Tuning a helical minibinder against a Staphylococcaceae phosphotransferase

The starting design is an 85-residue minibinder whose second and third helices lie against its target, phosphoenolpyruvate--glycerone phosphotransferase from Staphylococcaceae. Every structure and binding outcome described here is computed, not measured.

Target sequence: MTNIVIISHSKEIAEGTKALLNQMAGDVNVIVQGGVDGKIGTSYDHIQELINELTDDALCFYDIGSAEMNLDLAIEMYEGDQRIEKVQAPIVEGSFTAAVQLSVGSSIEQTLGELNKTFG

Starting design: SAFVEGFFDGLGFDSKTDEEKAALAEEVMEISAPLVAFLLRRLKRLRKGSRAARATFERTKALIQIFEGAEVRLIETRARMARNQ

In the middle of the interface, the binder's V36, L40, L43, F57, T60, I64 and F67 cover a largely hydrophobic patch around target Y44, M69, L73 and M77. Nearby, binder K44 and K48 form salt bridges with target E76, and binder K61 with target D45. Farther along the third helix, binder E68 and E71 hydrogen-bond into a polar region around target H9, T42 and S66, while binder V72 rests on target I40.

Each mutant is built from, and compared with, the reference: the most favorable design up to that point, initially the starting one.

With K44R and E68S, predicted affinity is about unchanged, and the reference stays. Arginine preserves the salt bridge to target E76. Serine still hydrogen-bonds to target S66 but gives up glutamate's reach to target H9, G41 and T42. Those extra contacts may be worth little, unless the arginine offsets their loss.

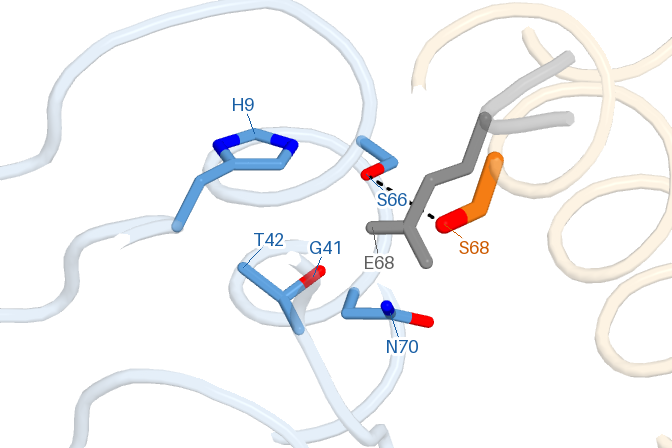
E68S beside target H9, T42 and S66, with the old side chain gray, the new one orange and target residues blue. These views use one predicted model apiece and draw its polar contacts as dashes; only those that persist from model to model count as bonds in the text.

The F57I and E68F mutant is predicted to bind worse. Isoleucine touches target Y44, L73 and M77 just as phenylalanine does. The new ring at 68 lies against target H9, I40, G41 and S66 but cannot replace glutamate's hydrogen bonds. Covering polar groups without satisfying them could be the cost, as could the smaller side chain at 57.

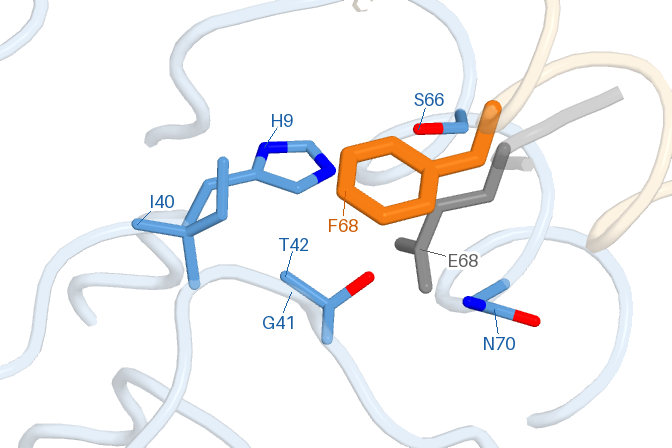
E68F among target H9, I40, G41 and S66.

Combining A33R with E68D makes computed binding go up, and this mutant becomes the reference. Arginine lies against target M69, which alanine only grazes. Aspartate lets go of target H9 but keeps hydrogen bonds to the target's S66 and T42 backbone. A shorter acid may hold these with less flexibility to lose, although either substitution could supply the gain.

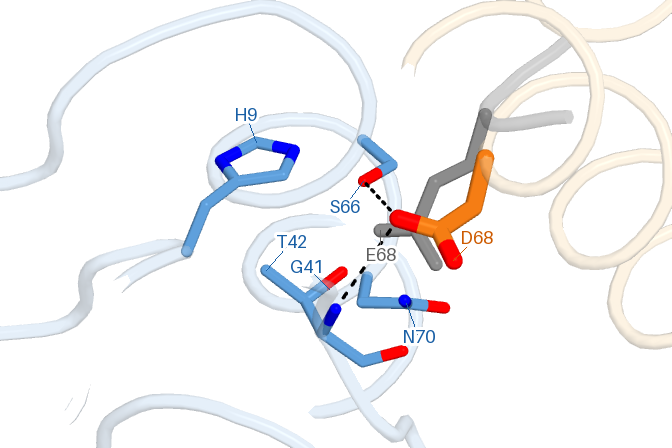
E68D with target H9, G41, T42 and S66.

K61I, I64Y and V72N together are expected to make a much weaker binder. No reliable placement emerges, so only the old contacts offer clues. Isoleucine cannot reproduce lysine's salt bridge to target D45, tyrosine may crowd the space by target M69, N70 and L73, and asparagine is a polar partner for the greasy target I40.

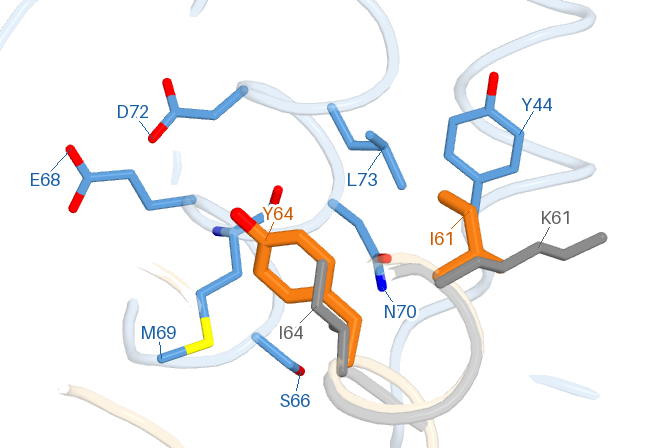
I64Y and K61I laid onto the earlier design's pose, near target Y44, M69, N70 and L73.

For F57Y, K61R and F67I, predicted affinity decreases. The first two substitutions retain their partners, and tyrosine adds a hydrogen bond to target Y44. Isoleucine at 67, however, reaches only target M69, whereas phenylalanine also covers target G65 and S66. That smaller footprint may matter, as may the lost salt bridge between binder K48 and target E76.

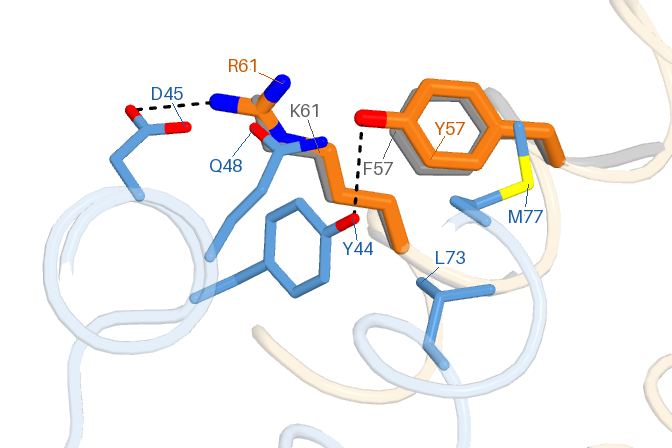
F57Y and K61R facing target Y44, D45, L73 and M77.

Computed binding goes down sharply with L40T, D68E and V72G. Threonine loses leucine's close fit against target D72 and L73, and glycine has no side chain to offer target I40. Glutamate keeps the bond to the target's T42 backbone but not the one to its S66. Stripping hydrophobic contact from both helices is a plausible cause.

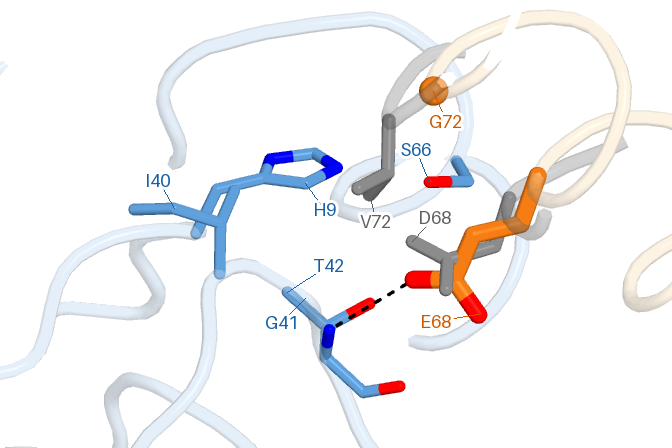
D68E and V72G near target I40, T42 and S66.

A mutant carrying A2E, V28I and T60I is predicted to bind better, and all three substitutions are carried forward. Positions 2 and 28 have no lasting contact with the target before or after. Position 60 stays against target L73, where isoleucine should suit a leucine better than polar threonine does, though indirect help from the other two cannot be excluded.

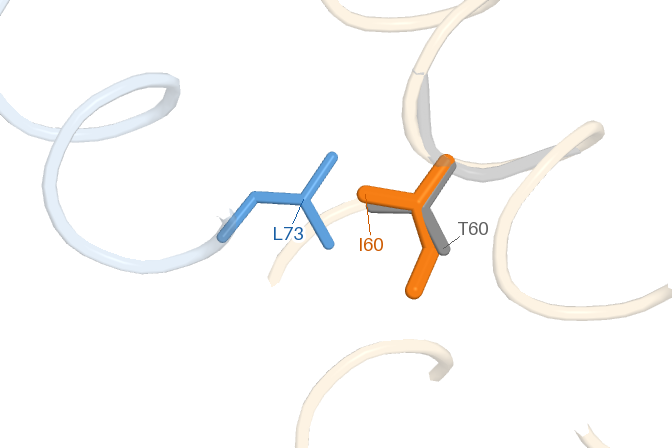
T60I next to target L73.

With L40F and L43R, predicted affinity decreases steeply. Phenylalanine extends from target L73 to target D72 and E76, and arginine turns a simple contact with target E76 into a salt bridge. Meanwhile, binder V36 leaves target M69, and binder K44 no longer lies against target E76. The larger side chains may be making their contacts at their neighbors' expense.

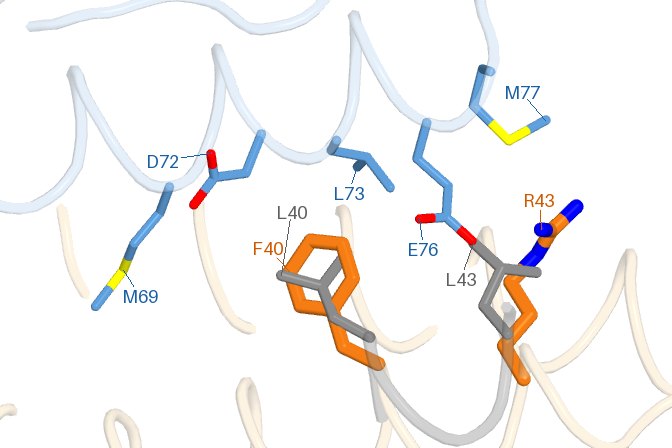
L40F and L43R opposite target D72, L73, E76 and M77.

A37R, E71H and R83K give what is expected to be a stronger binder, which becomes the reference. Arginine at 37 forms a salt bridge with target E68, out of alanine's reach. Histidine trades glutamate's hydrogen bonds with target H9 and S66 for contact with target I40, while position 83 stays off the interface. Target K39 also joins in, touching binder V72 and pairing with binder E76. The new charge pairs and loop contacts seem to outweigh the losses, which include binder R33 slipping from target M69.

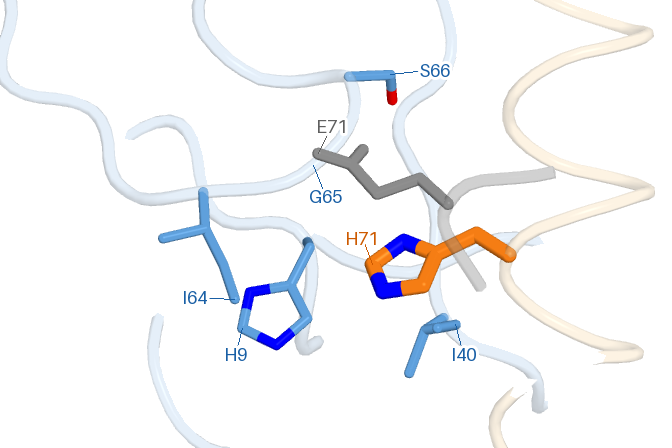
E71H amid target H9, I40 and S66.

The K48V, F57M and F67Y mutant is predicted to bind far worse. Valine meets target E79, and methionine keeps the partners of F57. Tyrosine at 67 loses target S66, and binder D68, H71 and V72 shed contacts with the target's K39 to T42 loop. The added hydroxyl may nudge this part of the helix away, but its effect is not isolated.

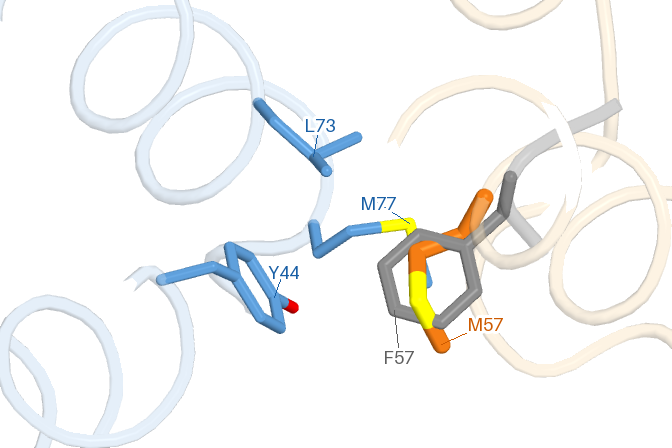
F57M against target Y44, L73 and M77.

When R37Q, F67H and D68T are combined, computed binding goes down a long way. Glutamine drops the salt bridge to target E68, histidine touches only target M69, and threonine holds target S66 but not target G41 or T42. Contacts with target K39 and I40 fade too, so the cost may be shared.

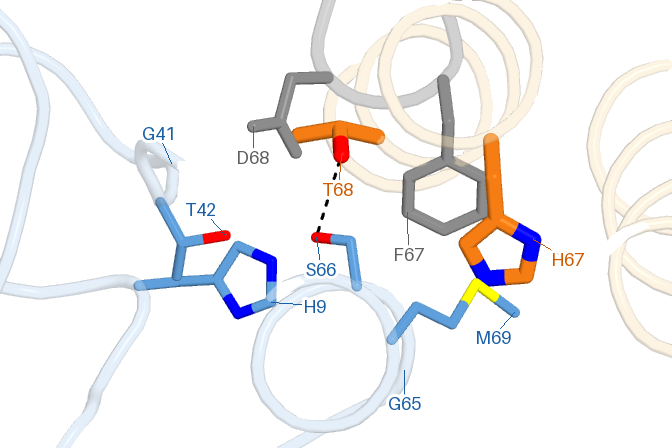
F67H and D68T by target T42, G65, S66 and M69.

R33Y, K48T and H71N are expected to yield a weaker binder. Tyrosine sits more fully on target M69 than arginine does, position 48 remains marginal, and asparagine takes over histidine's contact with target I40. Apart from binder F67 losing target S66, the contacts do little to explain the decline.

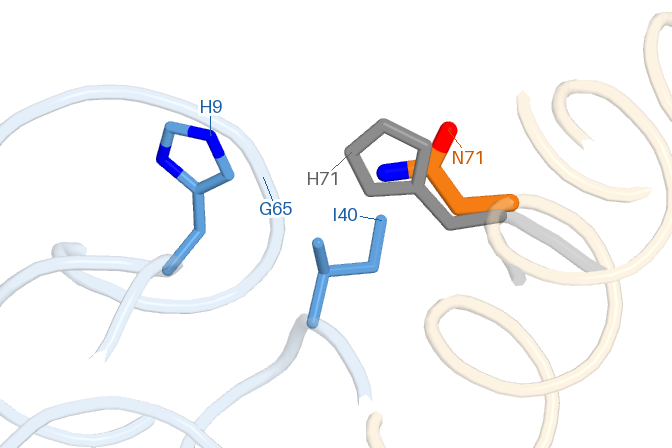
H71N near target H9, I40 and G65.

Predicted affinity decreases greatly with K44R, K48Y and D68H. Arginine gains a salt bridge to target E76, and tyrosine engages target M77 and E79. Histidine, though, exchanges aspartate's hydrogen bonds for a link to the backbone of target I40, and binder H71, V72 and E76 lose contacts with that loop. Gains at one end of the interface apparently cannot repay losses at the other.

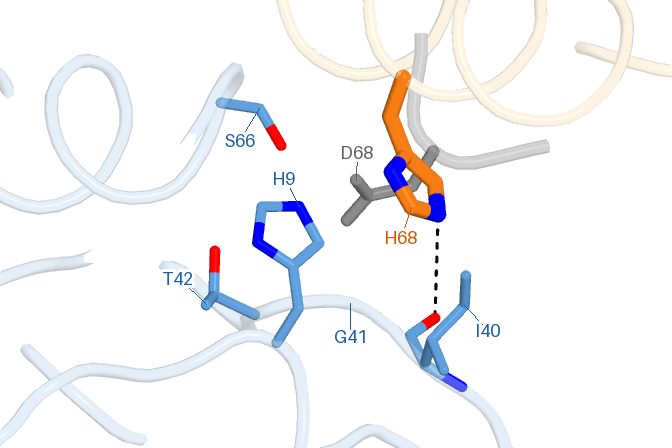
D68H alongside target I40, G41, T42 and S66.

A mutant with I64M, F67Y and V72Y is predicted to bind much worse, and its position on the target is uncertain. In the reference, binder I64 fits against target M69 and N70, F67 against target G65, S66 and M69, and V72 against target K39 and I40. Each replacement is longer or bulkier, so crowding is a reasonable guess.

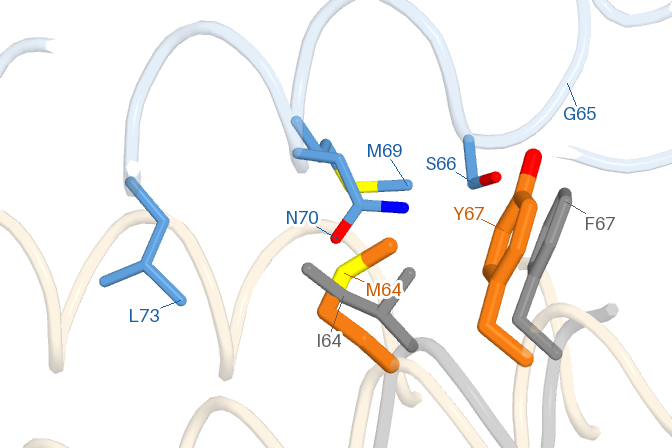
F67Y and I64M with target G65, S66, M69 and N70.

For L40N, F57L and D68T, computed binding goes down heavily, with no dependable model of the complex. The substitutions put a polar group where leucine meets target L73, remove the ring beside target Y44 and M77, and take away the acid that bonds to target T42 and S66. Any of these could contribute.

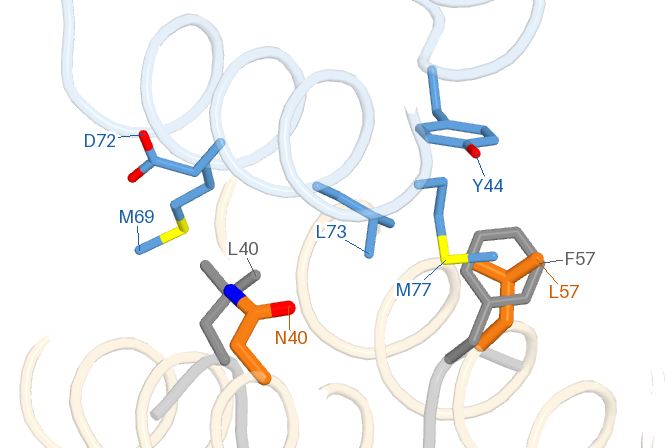
F57L and L40N around target Y44, D72, L73 and M77.

Introducing I60T and H71E is expected to produce a far weaker binder. Both restore starting residues. Threonine still touches target L73, and glutamate recovers its hydrogen bonds to target H9 and S66, but position 71 leaves target I40 and the contacts with target K39 vanish. This supports keeping I60 and H71 without separating their contributions, and shows that extra hydrogen bonds need not improve a prediction.

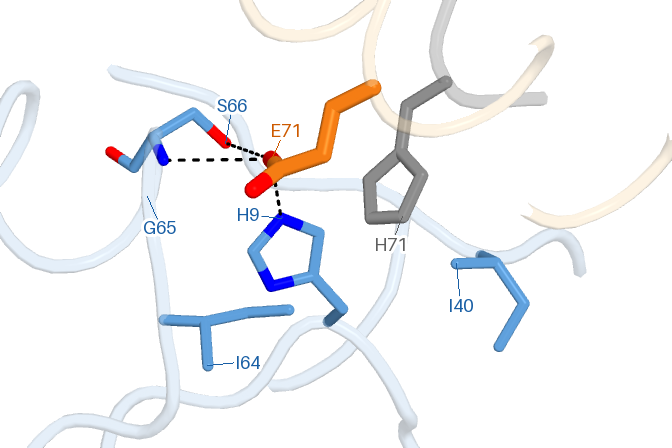
H71E among target H9, I40, I64 and S66.

With T17N, A25L and D68T, predicted affinity decreases by a wide margin. Positions 17 and 25 make no consistent target contact in either form. Threonine at 68 merely brushes target G41 and S66, without aspartate's hydrogen bonds, and binder F67, V72 and E76 lose contacts as well. D68T is the likeliest cause, although the other two could affect the fold.

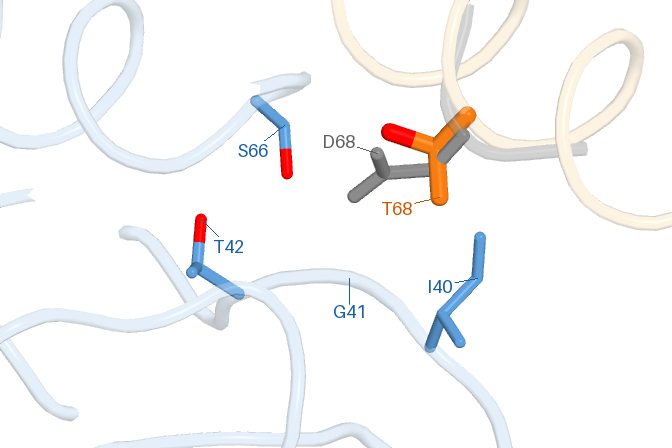
D68T beside target G41, T42 and S66.

The R37W, L40P and D68N mutant is predicted to bind far worse. Tryptophan forfeits the salt bridge to target E68 and finds no new partner. Proline abandons target D72 and L73 and probably distorts the second helix. Asparagine keeps the hydrogen bond to target S66 but bonds to the backbone of target I40 instead of T42, suggesting that matching aspartate's size does not reproduce its role.

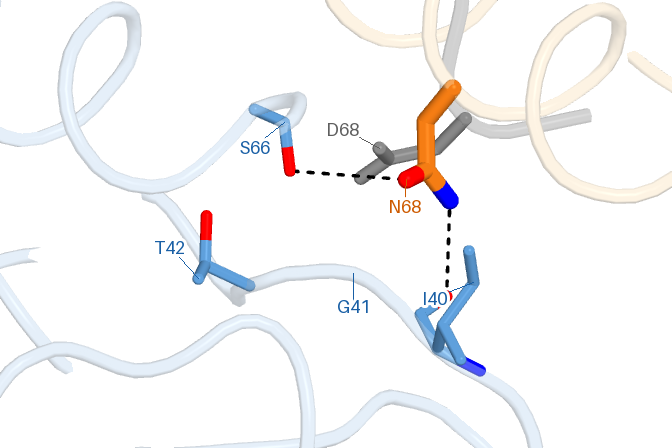
D68N with target I40, G41, T42 and S66.

The best design overall is the reference established by A37R, E71H and R83K, which also carries A2E, V28I, A33R, T60I and E68D. It is predicted to bind far better than the starting design, and its interface is modelled with confidence.

Final design: SEFVEGFFDGLGFDSKTDEEKAALAEEIMEISRPLVRFLLRRLKRLRKGSRAARATFERIKALIQIFDGAHVRLIETRARMAKNQ

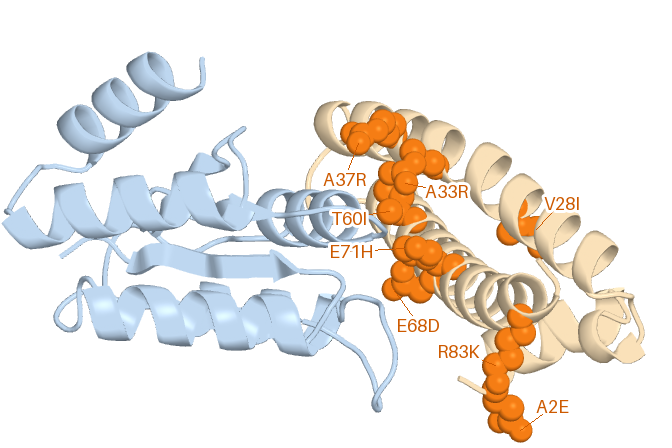
The whole final complex, with the target pale blue, the binder pale orange and side chains that differ from the start as orange spheres.

Against this target, the predictions favor a hydrophobic center of well-matched size: binder V36, L40, I60 and I64 over target M69 and L73, flanked by phenylalanines at 57 and 67. On the loop side, they favor aspartate at 68, bonded to the target's S66 and T42 backbone, with binder H71 and V72 against target I40. Around the rim they favor complementary charges, pairing binder R37 with target E68, binder K61 with target D45, and binder E76 with target K39.

Because the substitutions come in groups, the case for any one residue remains an inference. Still, the predictions argue against polar, aromatic or helix-breaking residues at binder position 40, larger side chains at 64, replacing either interface phenylalanine or V72, and exchanging the aspartate at 68 even for a close relative. They give no reward for extra contacts near target E76 and E79 when the hold on the target's K39 to T42 loop loosens.